# Design review: a minibinder for a Streptomycetaceae 8-oxo-dGTP diphosphatase

This site asks a binder to cover nonpolar side chains while accommodating the charges and exposed backbone around them. The target, an 8-oxo-dGTP diphosphatase from Streptomycetaceae, presents a helix rich in alanine, leucine and valine, flanked by an arginine on a strand and a glutamate in a loop. Burying the nonpolar surface should pay, but polar groups stripped of water need new partners.

Target sequence: MTGTRIVVGAAILHRGRLLAACRSAPAALAGGWEFPGGKVEPGEDETAALVRECREELGVTVRPVRRLPGAWPLGKGYVLHVWLADLVSGEPRPLQDHSEVRWLAPAAVADLDWLAADRPAVDLVAAVMGEPATGKRVIGDESLPMRR

Starting binder, 77 residues: SEEERQKYIKLIMEEVEKDNKKQTEPEFILTEKEKELFLMVLENYSERQLKIILKVLKSGLFQVAEAVRLIIDYNLQ

Computed backbone of the complex, before any changes:
């Protein structure tokens, strides 16, 4: 029996921007920004949970690409795993548990009021997204599929 | 400034070399080719981006080789 419970978070990247979601509940977390996601259910793969949660919370279909290195405690025996994901279809909307969703350009990522538990993964995602030197195009802007 | 960008690139590569020397597991040791690729990626980044990368590598929160490979893979595909 595993003693560790997993919450997955989706770092959804589309056209060089990162999707962030602002919590509406519970009161202790309301107004804080996070990667959308949720608990992995018994018998469910993490990637299946990621896809399911993105459909439920945002109304979108995502493709999980790879899990970020790291695992971050959330309390009550839960640990956060964050996955890079591509947006396959749909326009994100805050359908449940969020008051707002926002597409962030790379320069805006670090300054958002992220929940503390998400911050280590946010920093890594920001490092991955890249902000080019002046006059260079942002790498990873929507035109090319990722390969793994 | 370009001088500051080059300073951060140097600091990043020093951190990578320092970490590589501490590692005993082959999967956590960056090859010379991987370090060359990483340098190529870093040369295209703003000073702000380089500061973010340095922060991540110095944080102690990630295996350096894993973070570096992730950055390379995302930016060279």

Every structure here is a prediction, and every verdict on binding is computed from the modelled interface rather than measured. Each candidate is made from, and compared with, the best design so far, called the parent.

## 1. Glutamine at position 45

The candidate has glutamine in place of Tyr45, a residue in the binder loop before helix 3 that rests against target Gly130. When this swap is introduced, the predicted complex is tighter.

Gln45 hydrogen-bonds to the backbone of target Glu131. An exposed stretch of main chain probably suits a flexible amide better than an aromatic ring. This candidate becomes the parent.

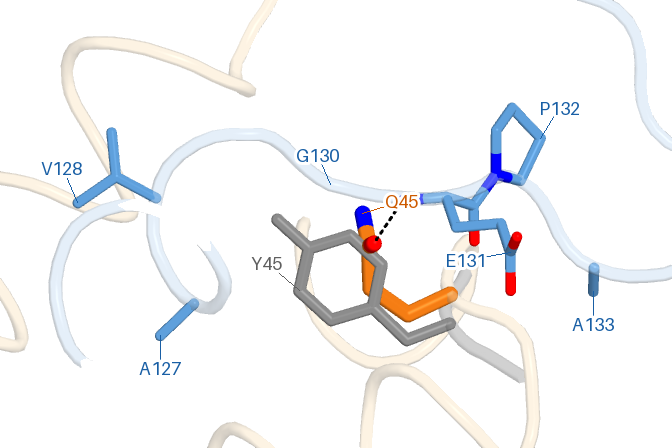
Glutamine (orange) in place of binder Tyr45 (gray), with target residues including Gly130, Glu131 and Ala133 in blue. Only one of the repeated predictions is pictured each time, with dashes for its possible hydrogen bonds; the text follows the consensus of the predictions, so the two can differ.

## 2. Lysine at 5 and arginine at 52

Lysine in place of Arg5 comes with arginine in place of Ile52. Arg5, on binder helix 1, touches target Ala133, while Ile52, on helix 3, covers target Ala126 and Ala127. The pair is a predicted loss for binding.

Lys5 only grazes Ala133. Arg52 keeps Ala126, hydrogen-bonds to the target's Pro106 backbone and forms a salt bridge with its Glu131, but leaves Ala127. Binder Asn44 also stops leaning on target Lys136. The polar links may not repay the lost nonpolar cover, though neither swap is tested alone. The parent stands.

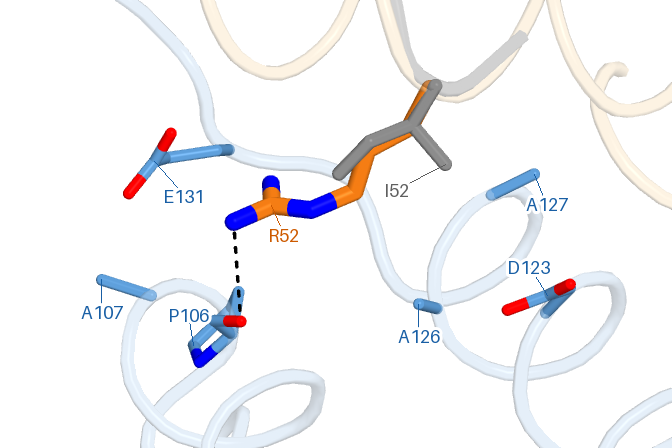
Arginine in place of binder Ile52, with target Pro106, Ala126, Ala127 and Glu131.

## 3. Glutamate at position 74

Here the binder carries glutamate in place of Tyr74, whose ring on helix 4 lies against target Leu13, Leu84 and Val128. The model suggests that this leaves affinity far lower than before.

Glu74 keeps Val128 and forms a salt bridge with target Arg66, but the binder shifts. Its Leu61 and Phe62 reach target Pro120, while its Arg5, Asn44 and Gln45 lose contacts along the target's Glu131 to Ala133 stretch. A carboxylate is probably poor cover for a nonpolar patch, even with a charge partner nearby. The swap is dropped.

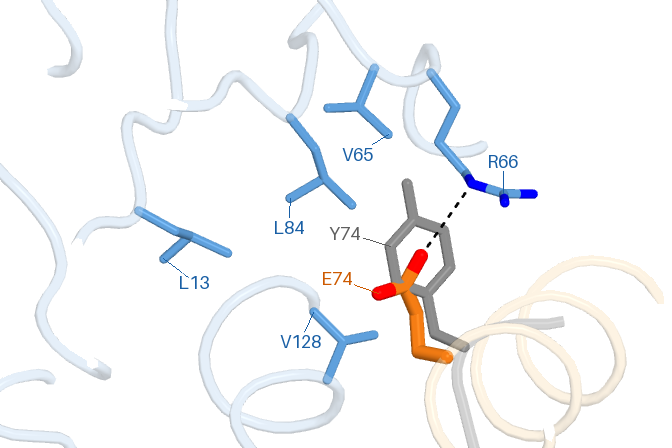
Glutamate in place of binder Tyr74, with target Leu13, Arg66, Leu84 and Val128.

## 4. Isoleucine at position 62

This candidate puts isoleucine in place of Phe62, which reaches target Trp72 and Leu124 from the loop after binder helix 3. The binder bearing it is predicted to engage the target about as tightly as the parent does.

Ile62 keeps both partners and adds target Pro69. Elsewhere contacts are traded: binder Lys55 gains target Asp123, for example, while binder Val56 loses target Ala127. The aromatic ring appears dispensable, but the parent keeps Phe62.

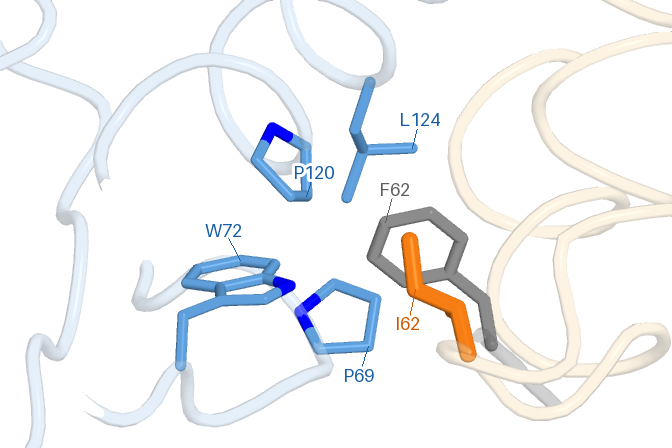
Isoleucine in place of binder Phe62, with target Pro69, Trp72 and Leu124.

## 5. Glycine at position 70

The swap is glycine in place of Leu70, which sits on binder helix 4 against target Arg66. It seems from the prediction that this variant binds far less strongly than the parent.

The model cannot place the binder reliably, so there are no new contacts to interpret. Glycine removes the side chain and tends to destabilize helices, and either effect could contribute. Leu70 stays.

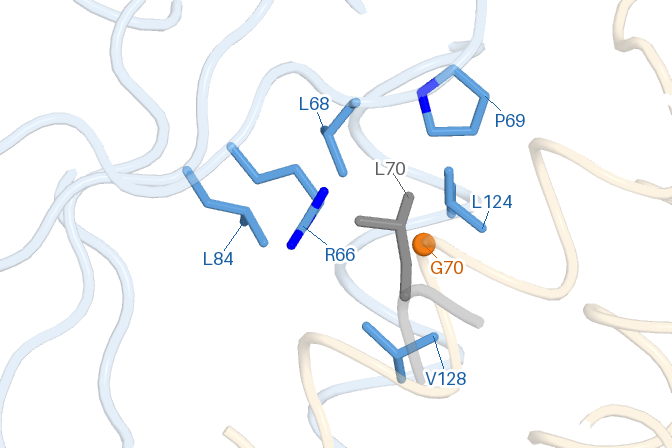
Glycine in place of binder Leu70, with target Arg66, Leu68 and Pro69.

## 6. Tyrosine at position 70

The same contact with target Arg66 is altered by tyrosine in place of Leu70. When it is introduced, the modelled complex is far weaker.

Tyr70 touches target Arg66, Leu68 and Pro69 and hydrogen-bonds to the backbone of target Arg67, while binder Tyr74 trades target Leu84 for Met129. These contacts do not explain so large a loss, although the bulky ring may disturb the seating of helix 4. The parent is unchanged.

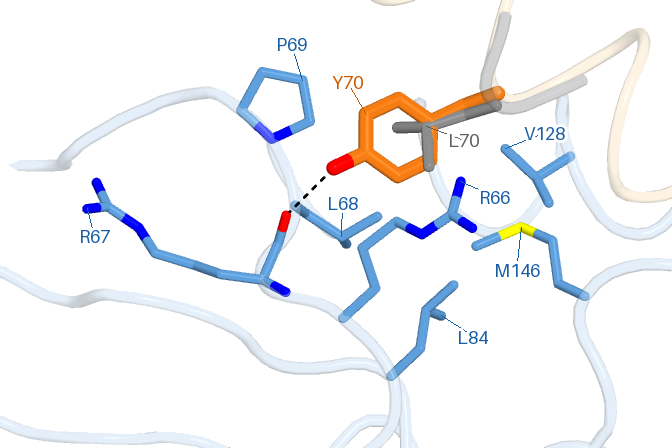
Tyrosine in place of binder Leu70, with target Arg66, Arg67, Leu68 and Pro69.

## 7. Glutamine at 70 and arginine at 74

Binder helix 4 takes glutamine in place of Leu70 and arginine in place of Tyr74. Between them, the old residues cover target Arg66, Leu13, Leu84 and Val128. The combination is a large computed loss for binding.

No dependable arrangement of the complex emerges. Making both positions polar plausibly removes a hydrophobic anchor, but their shares of the loss cannot be separated. Neither swap is kept.

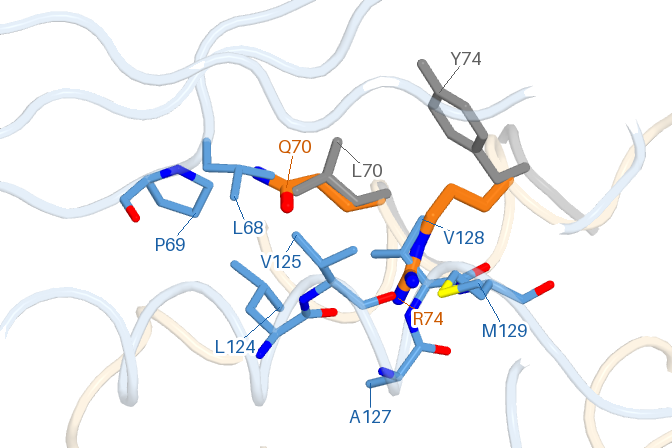
Glutamine in place of binder Leu70 and arginine in place of Tyr74, laid onto the parent's pose near target Leu68, Leu124 and Val128.

## 8. Methionine at position 74

Methionine in place of Tyr74 changes the binder side chain facing target Leu13, Leu84 and Val128. The model suggests that affinity stays about where it was.

Met74 holds Leu84 and Val128 but lets go of Leu13. Set beside the glutamate result, this implies that nonpolar bulk matters more here than the ring or its hydroxyl. The parent retains tyrosine.

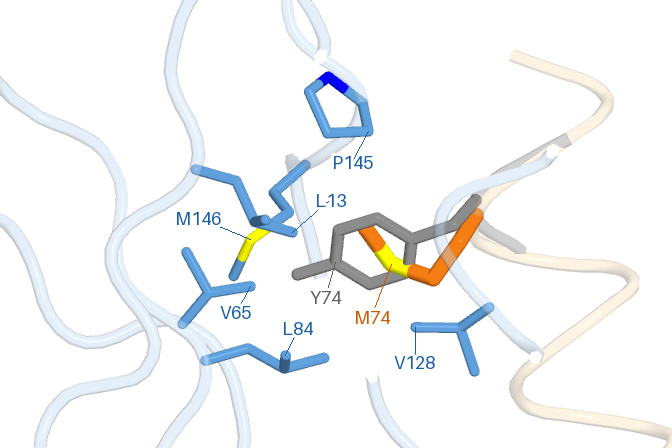
Methionine in place of binder Tyr74, with target Leu13, Leu84 and Val128.

## 9. Glutamate at position 48

The candidate has glutamate in place of Arg48, a residue on binder helix 3 that forms a salt bridge with target Glu131. This binder is expected to engage the target less tightly than the parent does.

Glu48 makes only marginal contact with Glu131. The likely cause is that an attractive pair has become a pair of like charges. Arg48 is retained.

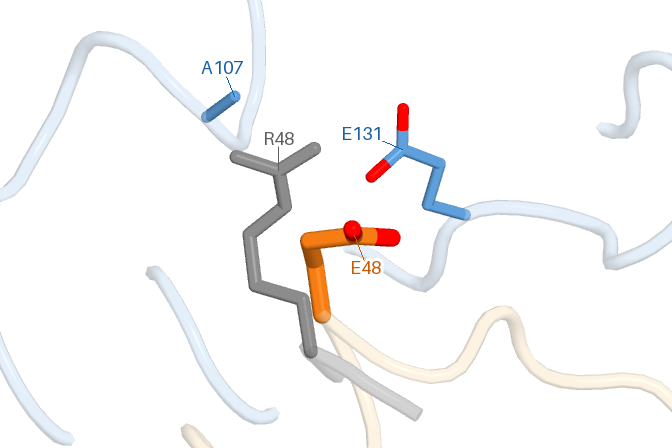
Glutamate in place of binder Arg48, with target Ala107 and Glu131.

## 10. Asparagine at 56 and lysine at 62

Asparagine in place of Val56 accompanies lysine in place of Phe62. Val56, on binder helix 3, meets target Asp123, Leu124 and Ala127, and Phe62 meets target Trp72 and Leu124. In the model, this variant seems to bind less strongly than the parent.

Asn56 still touches Asp123 and hydrogen-bonds to the backbone of Asp123 and Leu124, while Lys62 finds no lasting partner. Binder Ser46 and Gln63 gain contacts, and binder Arg5 loses target Ala133. Reduced nonpolar cover on Leu124 may be the cost, though it cannot be assigned to either swap. Both are dropped.

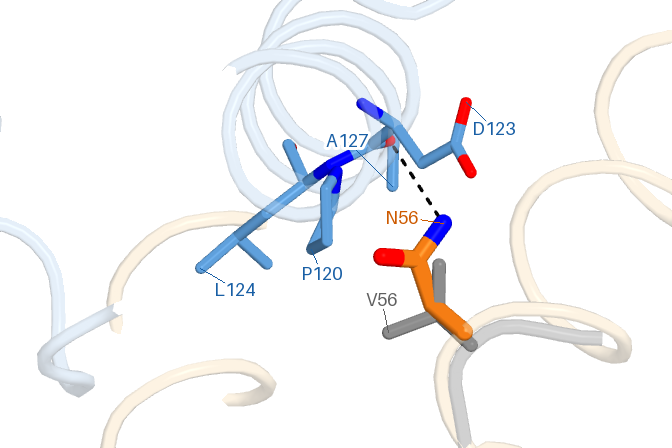
Asparagine in place of binder Val56, with target Asp123, Leu124 and Ala127.

## 11. Methionine at position 71

On binder helix 4, methionine in place of Ile71 alters a contact with target Ala127 and Val128. When it is introduced, the predicted complex is essentially no different in strength.

Met71 covers the same residues, although binder Tyr74 slips off target Leu84. The position appears to tolerate another nonpolar shape of similar size. The parent keeps isoleucine.

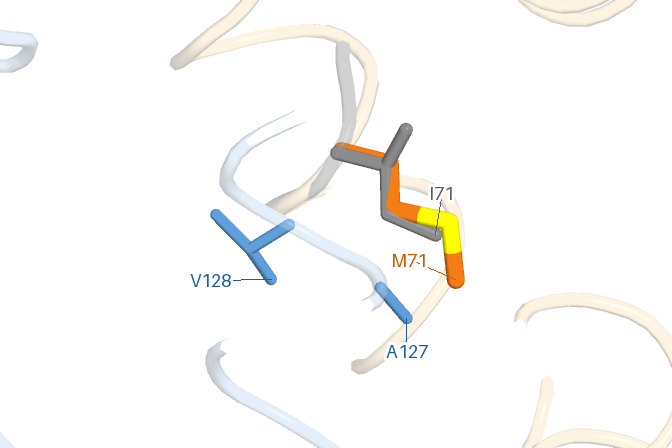
Methionine in place of binder Ile71, with target Ala127 and Val128.

## 12. Threonine at position 49

This candidate has threonine in place of Gln49 on binder helix 3. The glutamine hydrogen-bonds to the backbone of target Ala126 and Ala127 and lies against target Gly130 and Glu131. The swap is a predicted gain for binding.

Thr49 stays against Gly130 and bonds to the Glu131 backbone instead. Among other adjustments, binder Phe62 reaches target Pro69, binder Val56 leaves Ala127, and binder Tyr74 trades target Leu84 for Met129. A compact side chain may fit better where the target helix turns into a loop. This candidate becomes the parent, carrying Gln45 and Thr49.

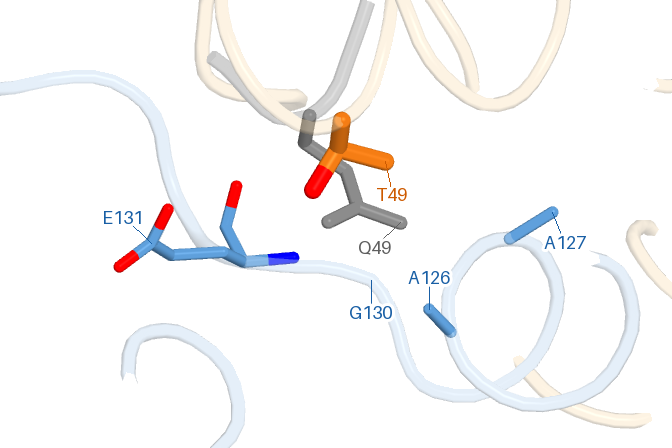
Threonine in place of binder Gln49, with target Ala126, Ala127, Gly130 and Glu131.

## 13. Leucine at position 56

Leucine in place of Val56 lengthens a binder side chain that now touches target Asp123 and Leu124. The model suggests that this leaves affinity lower than before.

Leu56 has the same partners, so the contacts offer no explanation. Perhaps the gap between the helices suits the smaller valine, which stays.

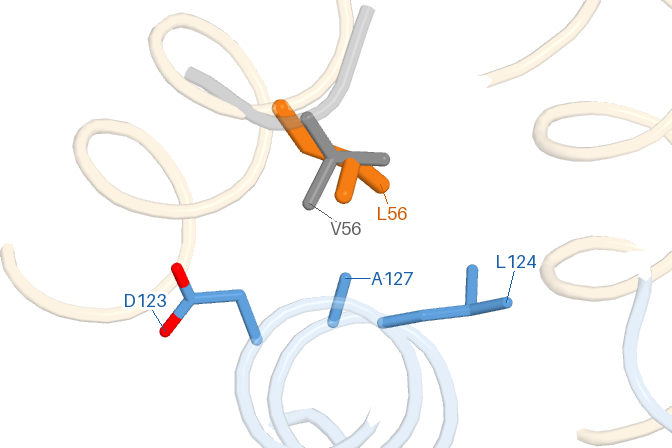
Leucine in place of binder Val56, with target Asp123, Leu124 and Ala127.

## 14. Arginine at 2 and proline at 62

Arginine in place of Glu2 is paired with proline in place of Phe62. Glu2, on binder helix 1, has no consistent target partner, whereas Phe62 touches target Pro69, Trp72 and Leu124. The binder bearing both swaps is predicted to engage the target more tightly than the parent does.

Neither new residue keeps in contact with the target. Binder Tyr74 returns from target Met129 to Leu84, and binder Arg5 leaves target Ala133, which hardly accounts for the gain. Proline might stiffen the loop, or arginine might improve the overall charge balance, but neither is isolated. Both pass into the new parent.

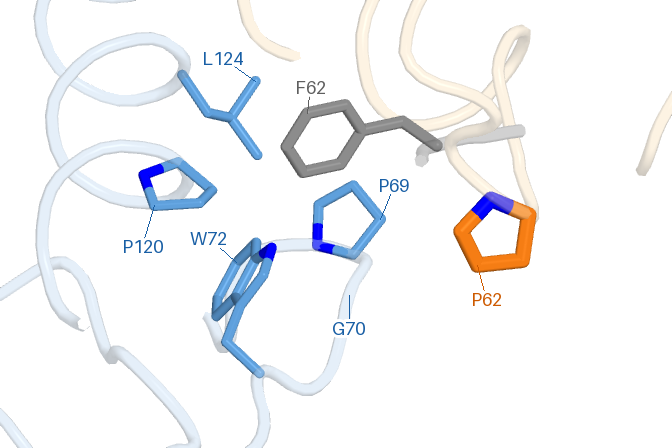
Proline in place of binder Phe62, with target Pro69, Trp72 and Leu124.

## 15. Aspartate at position 70

The swap is aspartate in place of Leu70, which in this parent rests on target Arg66 and Pro69. The variant seems, as modelled, to bind far less strongly than the parent.

Asp70 forms no stable contact, even with the oppositely charged Arg66. The binder shifts, and its Asn44 and Ser46 lose their backbone pairing with target Ala133 and Glu131. Together with the glycine and tyrosine results, this suggests a need for leucine's combination of moderate size, nonpolar surface and helix preference. The swap is dropped.

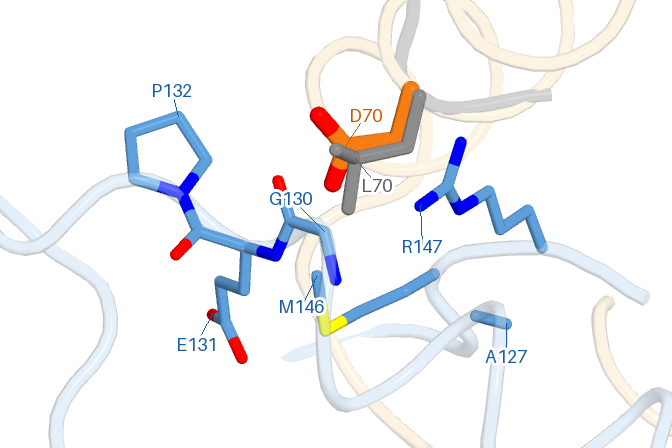
Aspartate in place of binder Leu70, with the parent laid onto the new pose and target Ala127, Gly130, Glu131 and Met146 drawn.

## 16. Isoleucine at position 49

The candidate has isoleucine in place of Thr49, the binder residue that touches target Gly130 and hydrogen-bonds to the backbone of target Glu131. When it is introduced, the predicted complex is about as tight as before.

Ile49 lies against both residues without the hydrogen bond. Binder Arg5 regains target Ala133, and binder Ile52 loses target Ala127. Threonine's advantage over glutamine may therefore owe more to its beta-branched shape, which isoleucine shares, than to its hydroxyl. Thr49 stays.

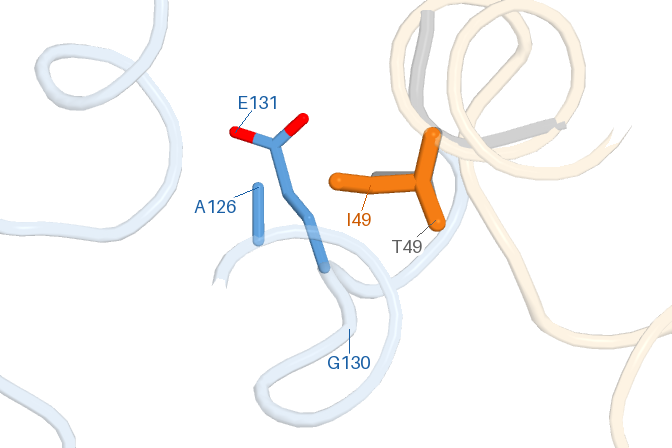
Isoleucine in place of binder Thr49, with target Ala126, Gly130 and Glu131.

## What this target wants from a binder

The best design is candidate 14, which carries Arg2, Gln45, Thr49 and Pro62 and is predicted to bind far better than the start.

Final sequence: SREERQKYIKLIMEEVEKDNKKQTEPEFILTEKEKELFLMVLENQSERTLKIILKVLKSGLPQVAEAVRLIIDYNLQ

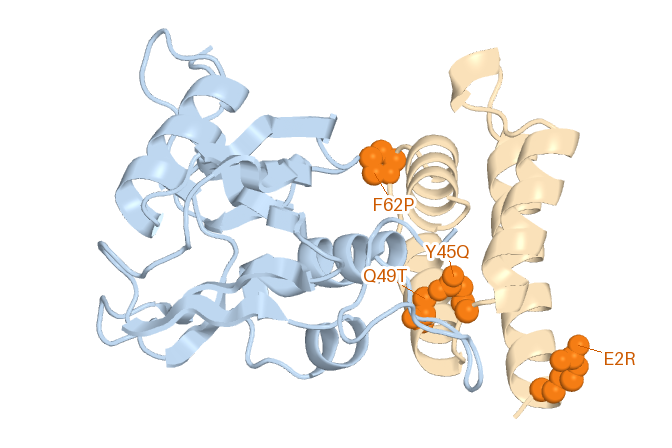
The whole final complex, with the target pale blue, the binder pale orange and the side chains that differ from the start as orange spheres.

The predictions favor nonpolar cover from binder helices 3 and 4. Ile52, Ile53, Val56 and Ile71 lie along the target helix from Asp123 to Val128, and binder Leu70 and Tyr74 extend that cover to the neighboring strands. Position 70 favors leucine over every alternative tried, and position 56 favors valine over leucine, while 71 and 74 each accept methionine.

Along the target's Gly130 to Ala133 loop, the models favor backbone pairing through binder Asn44 and Ser46, glutamine at 45, a beta-branched residue at 49, and arginine at 48 opposite target Glu131. Binder Lys55 pairs with target Asp123, and binder Glu66 and Asp73 with target Arg66, though no swap tests these salt bridges. Binder position 62 need not touch the target, at least as proline alongside Arg2.

The predictions argue against glycine, tyrosine or aspartate at binder position 70 and against glutamate at 48 or 74. Less certainly, since those swaps come in pairs, they also disfavor polar residues at 52 and 56. An added hydrogen bond or salt bridge does not appear to repay lost nonpolar fit at this site.